# Side-chain swaps in a minibinder against a Treponema protein

The target was a 4'-phosphopantetheinyl transferase domain-containing protein from Treponema.

Target sequence: MKKLYFNTHPDYTILRTKNGRPYFAHTDALFFNGSHTKNYCITVMAEKNIAVDIEECRPKHFQAIAEYAFTETEQKRLAQSAAIEKDFFFLWTIKEADIKLRDGNIFSIKDAVSINLLEAPVVAAIAYPHSIFSFYLTKISAQQTAHLVASIIIAGHDTDIEFVWNYIAEPYTRITVDPLFAYPVQRA

Starting binder sequence: SSRVRVTFFIGDPDTILVPPPPVLLSKSDARRLIRDGDDDLEFDDDDVDLDDADDDEPFIFTATRRLGDDDVPVTAYVFDDDDDDNVILVLVRR

Predicted structure:
Amino acid sequence: MKKLYFNTHPDYTILRTKNGRPYFAHTDALFFNGSHTKNYCITVMAEKNIAVDIEECRPKHFQAIAEYAFTETEQKRLAQSAAIEKDFFFLWTIKEADIKLRDGNIFSIKDAVSINLLEAPVVAAIAYPHSIFSFYLTKISAQQTAHLVASIIIAGHDTDIEFVWNYIAEPYTRITVDPLFAYPVQRA
Amino acid sequence: SSRVRVTFFIGDPDTILVPPPPVLLSKSDARRLIRDGDDDLEFDDDDVDLDDADDDEPFIFTATRRLGDDDVPVTAYVFDDDDDDNVILVLVRR
Repeated sequence: MKKLYFNTHPDYTILRTKNGRPYFAHTDALFFNGSHTKNYCITVMAEKNIAVDIEECRPKHFQAIAEYAFTETEQKRLAQSAAIEKDFFFLWTIKEADIKLRDGNIFSIKDAVSINLLEAPVVAAIAYPHSIFSFYLTKISAQQTAHLVASIIIAGHDTDIEFVWNYIAEPYTRITVDPLFAYPVQRA
Repeated sequence: SSRVRVTFFIGDPDTILVPPPPVLLSKSDARRLIRDGDDDLEFDDDDVDLDDADDDEPFIFTATRRLGDDDVPVTAYVFDDDDDDNVILVLVRR
């Protein structure tokens, strides 16, 4: 892929990690990450390391996936959930985002961050040095209903975070989406 | 330094970027790119004022992306972040 920028700025050449994650070469000032489902694709950008994962909620045979991806404790918590399908996708997307943030191997997903969604506020089993924000989108435009889970993980524990959502369509729309939950707890 | 902005671009996977990902440019570089093109990107319009934008809406241009031997029609979205000197360029397959 050829660059689309001129030599008056830092080199934004895109390289890939060993595990295939794209990143901007020669800068730690700008980060991005992408994810997609059958019907949606997302890119996030920030001035801190960031990863994203999205999933469309739908009926699935969760057992085999949960046995692969979740500890026994996590599986028991999931079984107690009032909204098992939604909580499954939150846990899955959070774990995927954690692996991506750390350029980890998918085979280590069971060891990824463990969040207890049965608690209010949300807690991590072991102190986690990064911030987690999870979103549930039911409408993306006036004409389109969605059941989309999006989870991001941002390096560090900043307390002043602004979320800017752009829906790329005809017509383009700026949308407002607040996180359904966050770790650590955010102050108002 | 304490505020962190997270910018999301969400859309249809059949239309987003050919090829990905987003490109960060200075405004002066963006004007030059739109006016003159480069080896792989030619815009249909060459008269652009990126300083006259509504902060809530991107500029939208049509262009042709050369991808190997193919010319791929694209829509270019130019987003002004609140930093005065930079834009984010997103190319979406038409």

All structures and binding effects described here were predicted by computation, and none was measured.

## 1. p.Ser2His and p.Asp29Phe

The candidate with p.Ser2His and p.Asp29Phe was predicted to bind about as strongly as the starting design, which remained the incumbent. In the binder's N-terminal loop, His2 gained packing and a hydrogen bond with target Glu47. In its helix, Phe29 gave up the aspartate's hydrogen bond to target Thr8. Gain and loss may have cancelled.

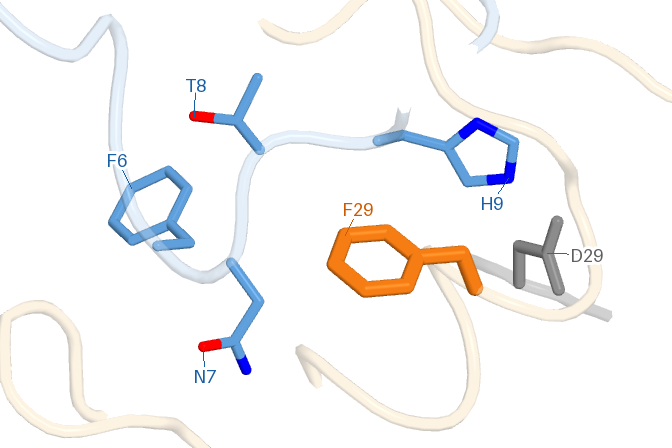
The p.Asp29Phe swap, with the old side chain in gray, the new in orange, and target Phe6, Asn7, Thr8 and His9 in blue. Each close-up shows one of several predicted models, with close polar atoms joined by dashes; some don't hold up in repeat predictions, and the text doesn't count them.

## 2. p.Pro13Ala and p.Arg65Tyr

When p.Pro13Ala with p.Arg65Tyr was compared with the incumbent, its computed binding was roughly equivalent, and neither swap was kept. Binder loop residue 13 still lay against target Asn39 and Tyr40, and as alanine it added a backbone hydrogen bond with Asn39. In the binder's fourth strand, Arg65 had grazed target Leu4, while tyrosine found no lasting partner.

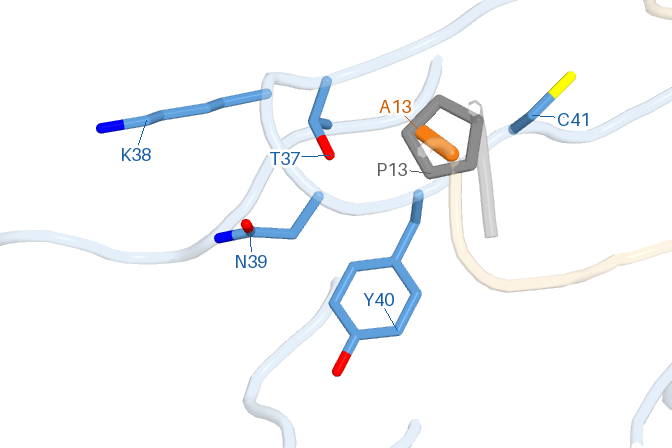
The p.Pro13Ala swap beside target Asn39, Tyr40 and Cys41.

## 3. p.Ile16Val and p.Asn86Phe

Relative to the incumbent, p.Ile16Val with p.Asn86Phe was predicted to bind worse and was dropped. Binder loop residue Ile16 had rested on target Cys41, whereas Asn86, in the binder's sixth strand, had no regular contact. The candidate could not be placed reliably on the target, leaving the cause unresolved.

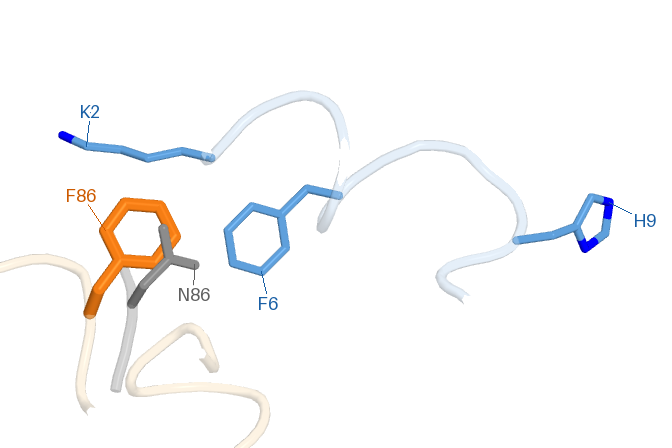
The p.Asn86Phe swap with target Lys2, Phe6 and His9.

## 4. p.Phe8Trp and p.Pro13Phe

The binder with p.Phe8Trp and p.Pro13Phe was expected to bind far less avidly than the incumbent, which stayed. Phe8, in the binder's first strand, had filled a hydrophobic pocket lined by target Ile42, Val44, Phe135, Ile152, Phe163 and Trp165. No dependable complex emerged. Tryptophan may have overfilled the pocket, or the new ring at binder position 13 may have crowded target Asn39 and Tyr40.

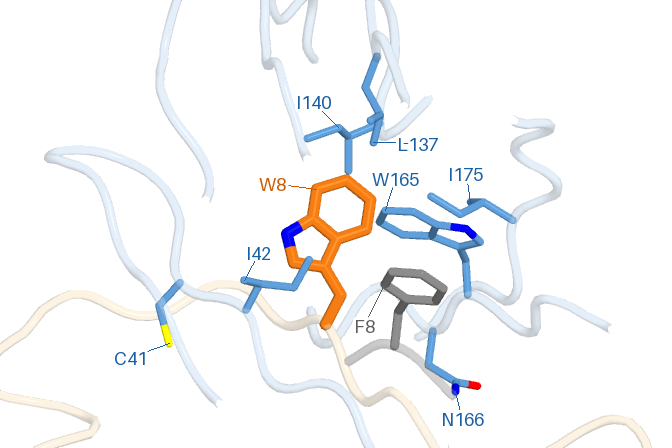
The p.Phe8Trp swap laid onto the incumbent's pose, near target Ile42, Leu137 and Trp165.

## 5. p.Phe8Tyr and p.Ser26Glu

The prediction for p.Phe8Tyr with p.Ser26Glu was a large loss in affinity, and both were discarded. The binding geometry was uncertain. Ser26, in the binder's second strand, had only brushed target Thr8, so suspicion fell on burying a tyrosine hydroxyl in the nonpolar pocket, although the added charge could also have mattered.

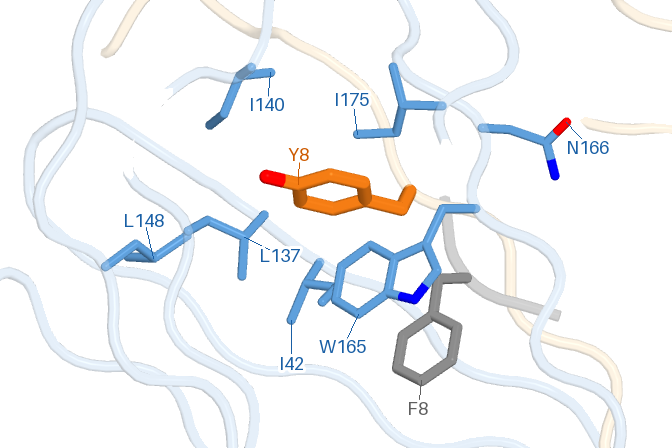
The p.Phe8Tyr swap laid onto the incumbent's pose, near target Ile42, Leu148 and Trp165.

## 6. p.Val6Arg and p.Pro58Trp

The candidate with p.Val6Arg and p.Pro58Trp was predicted to bind less strongly and was set aside. In the binder's first strand, Val6 had nestled against target Ile50 and Phe163. Arginine formed salt bridges with target Glu47 and Asp158, but left Ile50 and approached the like charge of Lys48. Neighbouring binder Thr7 lost its backbone hydrogen bond with target Met45.

Binder loop residue Trp58 retained the proline's contact with target Tyr172 and added Asn166. The new interactions may not have repaid the disturbance along the first strand.

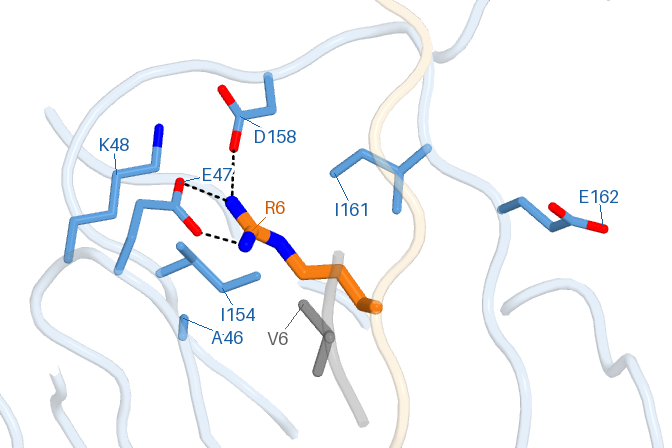
The p.Val6Arg swap among target Glu47, Lys48, Asp158 and Ile161.

## 7. p.Phe8Tyr and p.Ile88Leu

Weighed against the incumbent, p.Phe8Tyr with p.Ile88Leu had worse computed binding and was not retained. The binder shifted: residue 8 paired its backbone with target Asn166 and Ile168 instead of Val164 and Asn166, and its ring lay among target Tyr40, Ile54, Leu137, Trp165 and Tyr167. In the binder's sixth strand, Leu88 settled onto target Met45, which isoleucine had only skimmed. The slipped pairing suggested again that the original pocket disfavored a hydroxyl.

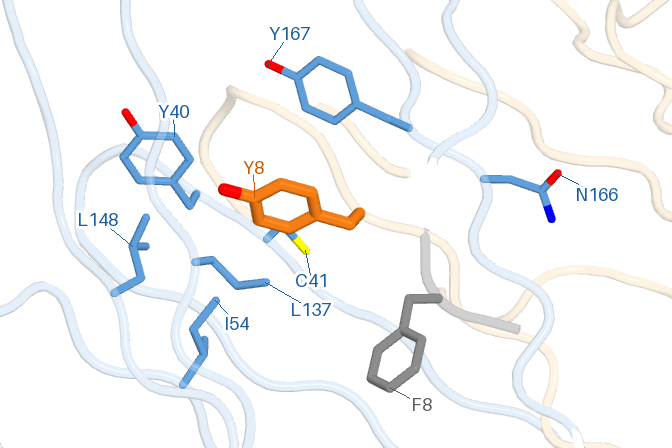
The p.Phe8Tyr swap near target Tyr40, Ile54 and Tyr167, with the old binder laid onto the new pose.

## 8. p.Leu41Phe and p.Asp85Pro

Relative to the incumbent, p.Leu41Phe with p.Asp85Pro was modelled as binding about the same and was not adopted. Residue 41, in the binder's third strand, moved from target Leu4 to Phe6, plausibly an even trade of hydrophobic partners. Binder loop residue 85 had no persistent contact in either form.

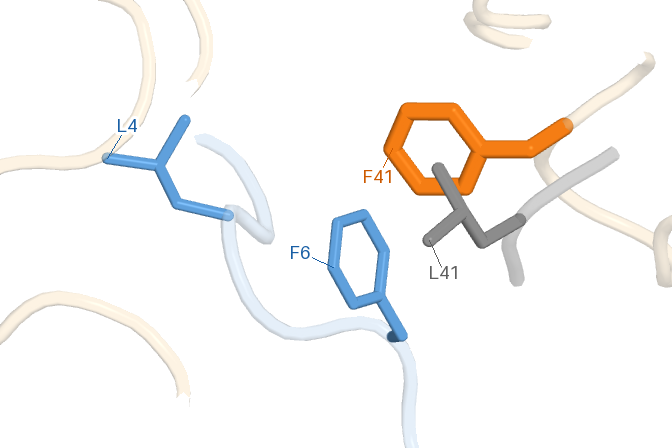
The p.Leu41Phe swap beside target Leu4 and Phe6.

## 9. p.Thr62Asp and p.Arg65Phe

The binder with p.Thr62Asp and p.Arg65Phe was expected to bind about as avidly as the incumbent, which held its place. Of these fourth-strand binder residues, only Arg65 had touched the target, faintly, at Leu4. Neither replacement engaged it, which probably explained why the altered charge mattered little.

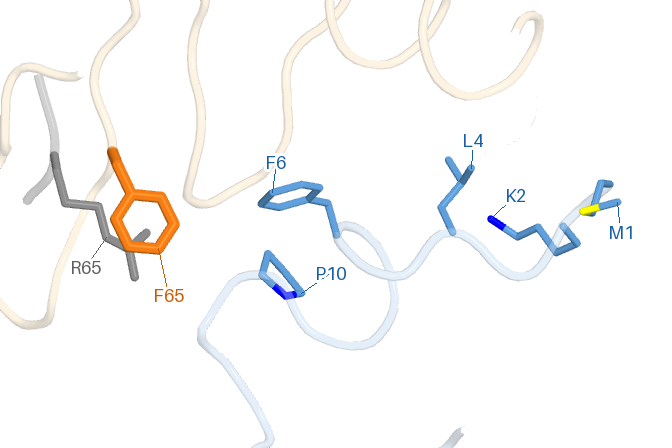
The p.Arg65Phe swap with target Met1, Leu4 and Phe6.

## 10. p.Leu41Phe and p.Tyr77Asp

For p.Leu41Phe with p.Tyr77Asp, the prediction was a loss in affinity, and the incumbent stood. Tyr77, in the binder's fifth strand, had leaned on target Ile168, and binder Leu41 on target Leu4. The candidate bound in a different arrangement, with neither new residue in stable contact. Since p.Leu41Phe had been tolerated in candidate 8, the likelier cause was a short, charged aspartate replacing a ring beside a nonpolar surface.

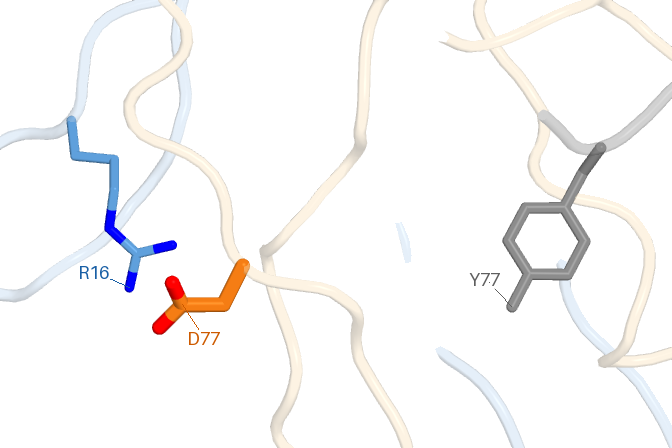
The p.Tyr77Asp swap with target Arg16, the old binder laid onto the new pose.

## 11. p.Ser2Gly and p.Phe8Arg

The candidate with p.Ser2Gly and p.Phe8Arg was predicted to bind far less strongly and was rejected. It yielded no trustworthy binding geometry. Binder Ser2 had made only glancing contact with target Asp158 and Asp160, so the more plausible cost was placing arginine's charge in the hydrophobic pocket that had held binder Phe8.

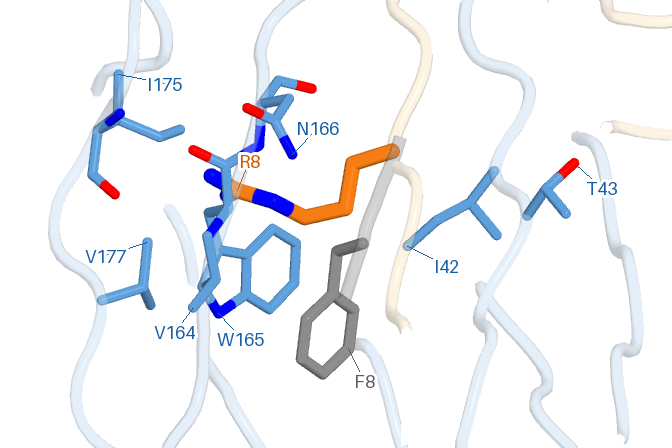
The p.Phe8Arg swap laid onto the incumbent's pose, near target Ile42, Val164 and Trp165.

## 12. p.Val6Leu and p.Gly11Phe

Compared with the incumbent, p.Val6Leu with p.Gly11Phe had much worse computed binding and went no further. Both swaps enlarged residues in the binder's first strand, where Val6 had paired with the backbone of target Glu162 and Val164, and binder Gly11 with that of target Cys41. Bulk at either site could have obstructed pairing, but the complex was too uncertain to tell.

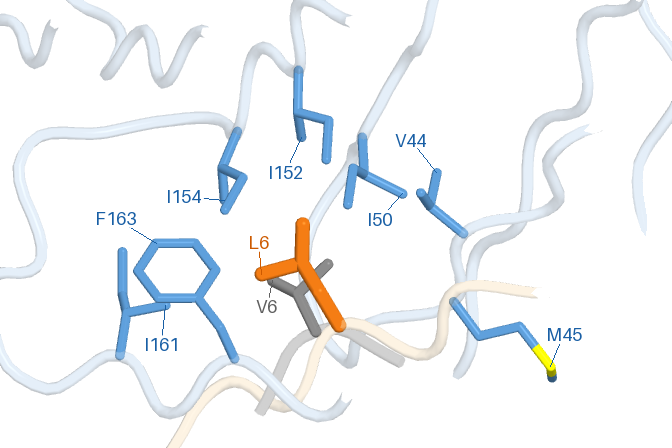
The p.Val6Leu swap among target Ile50, Ile154 and Phe163.

## 13. p.Ser2His and p.Arg3Tyr

Relative to the incumbent, p.Ser2His with p.Arg3Tyr was predicted to bind about equally, so nothing was carried forward. In the binder's N-terminal loop, Tyr3 still lay against target Asp160 and Glu162 without arginine's salt bridges, and binder His2 scarcely reached the target. Those bridges may have been worth little, or been offset by new contacts elsewhere, including those of binder Val23 and Leu24 with target Tyr12.

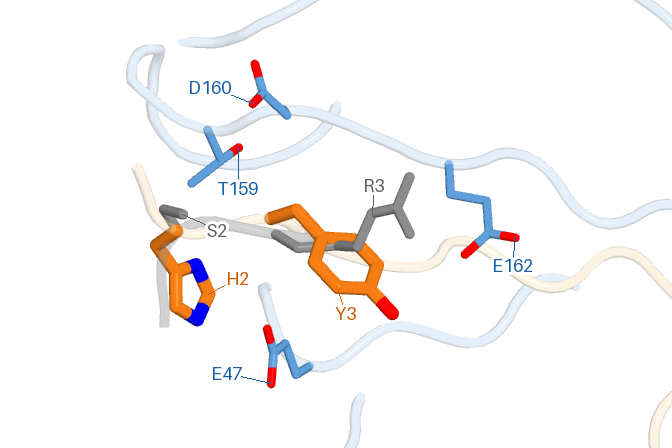
The p.Arg3Tyr and p.Ser2His swaps near target Glu47, Asp160 and Glu162.

## 14. p.Phe8Ile and p.Leu24Phe

The binder with p.Phe8Ile and p.Leu24Phe was expected to bind about as avidly as the incumbent and did not replace it. Binder Ile8 preserved the backbone hydrogen bonds and the pocket contacts except target Phe135. In the binder's second strand, Phe24 kept target Tyr12 and added Leu30 and Met45. The pocket apparently accepted a smaller nonpolar side chain, though the second swap could have masked a cost.

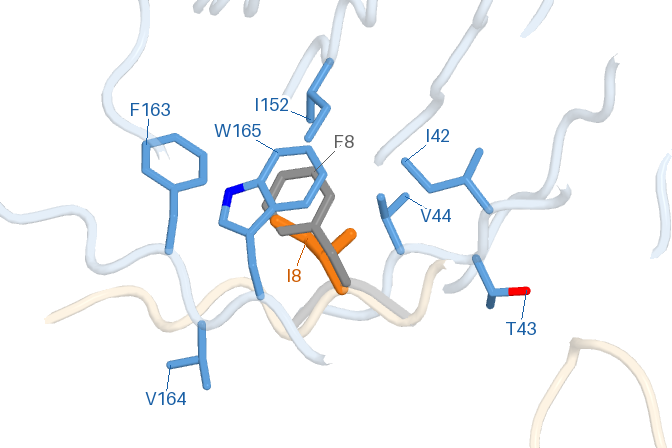
The p.Phe8Ile swap among target Ile42, Val44, Ile152, Phe163 and Trp165.

## 15. p.Ile16Val and p.Arg65Tyr

The prediction for p.Ile16Val with p.Arg65Tyr was a gain in affinity, and this candidate became the incumbent. Binder residue 16 moved from target Cys41 to Ile168, and binder Tyr65 packed against target Leu4, which arginine had hardly touched. Binder Val18 also reached that leucine, binder Asp38 met target Phe6, and binder Tyr77 exchanged target Ile168 for a hydrogen bond to Glu170.

Better coverage of the target's hydrophobic N-terminal residues may have supplied the gain. Each swap had appeared earlier with another partner without improvement, so neither could be credited alone.

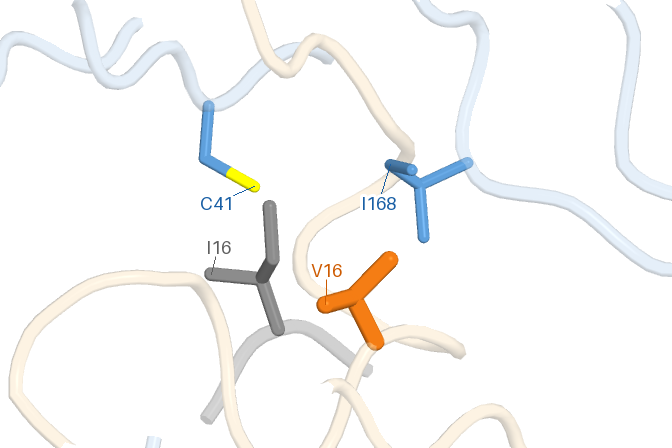
The p.Ile16Val swap with target Cys41 and Ile168.

## 16. p.Gly11Met and p.Pro19Asn

The candidate adding p.Gly11Met and p.Pro19Asn was predicted to bind more strongly than the new incumbent and succeeded it. Binder Met11 kept glycine's backbone hydrogen bond with target Cys41 and laid its side chain on target Ile168, while binder Val16 returned from there to target Cys41. Binder loop residue 19 lost its packing on target Met1 and only grazed Leu4.

Flexible methionine may have fitted where the rigid phenylalanine of candidate 12 could not, although both came with a second swap.

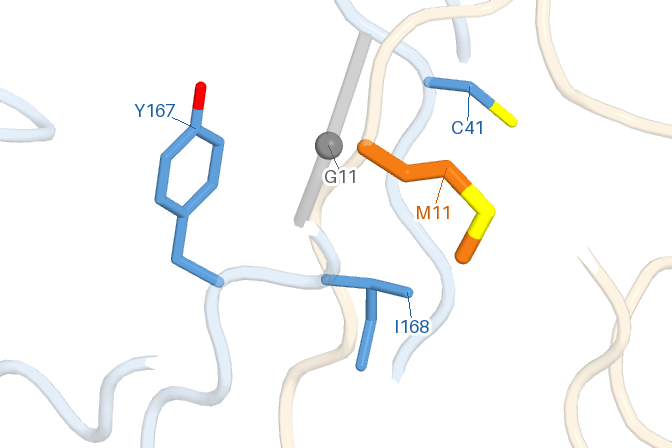
The p.Gly11Met swap beside target Cys41, Tyr167 and Ile168.

## 17. p.Asp14Glu and p.Val92Thr

Set against the incumbent, p.Asp14Glu with p.Val92Thr had roughly equivalent computed binding and was not kept. Binder loop residue 14 lost a faint contact with target Met1, and the more polar Thr92, in the binder's sixth strand, loosened valine's hold on target Ile168. New hydrogen bonding between binder Ser26 and target Tyr12 may have compensated.

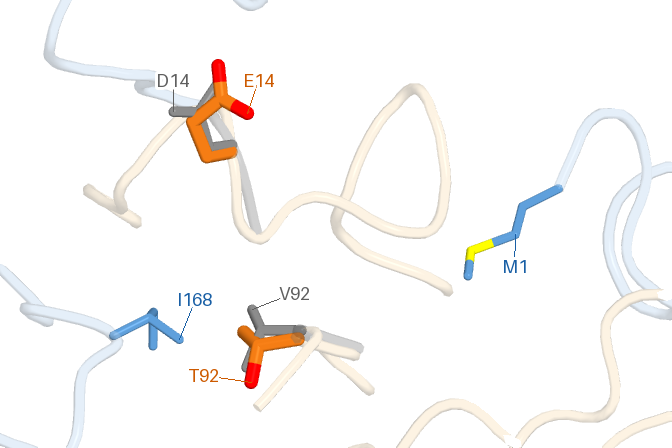
The p.Val92Thr and p.Asp14Glu swaps with target Met1 and Ile168.

## The final design and what the target favored

The best design was candidate 16, carrying p.Gly11Met, p.Ile16Val, p.Pro19Asn and p.Arg65Tyr. It was predicted to bind far better than the start, with a confidently modelled interface.

Final sequence: SSRVRVTFFIMDPDTVLVNPPPVLLSKSDARRLIRDGDDDLEFDDDDVDLDDADDDEPFIFTATYRLGDDDVPVTAYVFDDDDDDNVILVLVRR

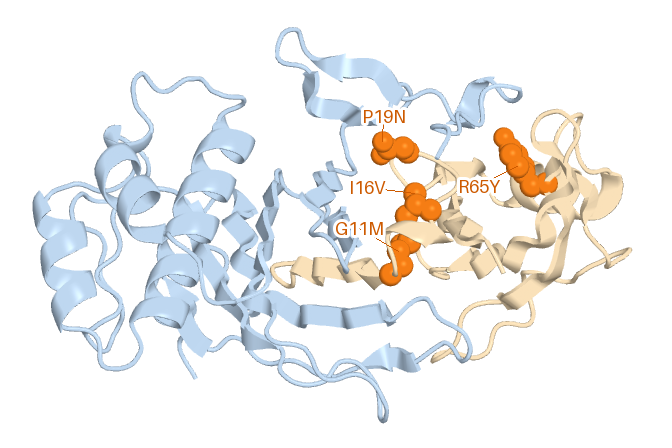
The final complex, with the target pale blue, the binder pale orange and the side chains that differ from the start as orange spheres.

The predictions favored a binder whose first strand paired by backbone hydrogen bonds with both target Cys41 to Met45 and target Asp160 to Ile168. Binder position 8 called for a nonpolar side chain that fitted the pocket: phenylalanine, or isoleucine in the one pairing tried. Valine suited the hydrophobic site facing position 6. Every candidate with tyrosine, tryptophan or arginine at 8, or arginine or leucine at 6, lost predicted affinity, though none of those swaps was tested alone.

Around that strand, the predictions favored covering nonpolar target surface. In the final design, binder Met11, Tyr77 and Phe79 helped enclose target Ile168, while binder Leu17 and Val18 covered target Leu4 and Phe6. Phenylalanine at binder position 11 and aspartate at 77 appeared best avoided. Positions 2, 3, 29, 62 and 85 tolerated the swaps tried, and extra salt bridges seemed no substitute for well-fitted packing and intact strand pairing.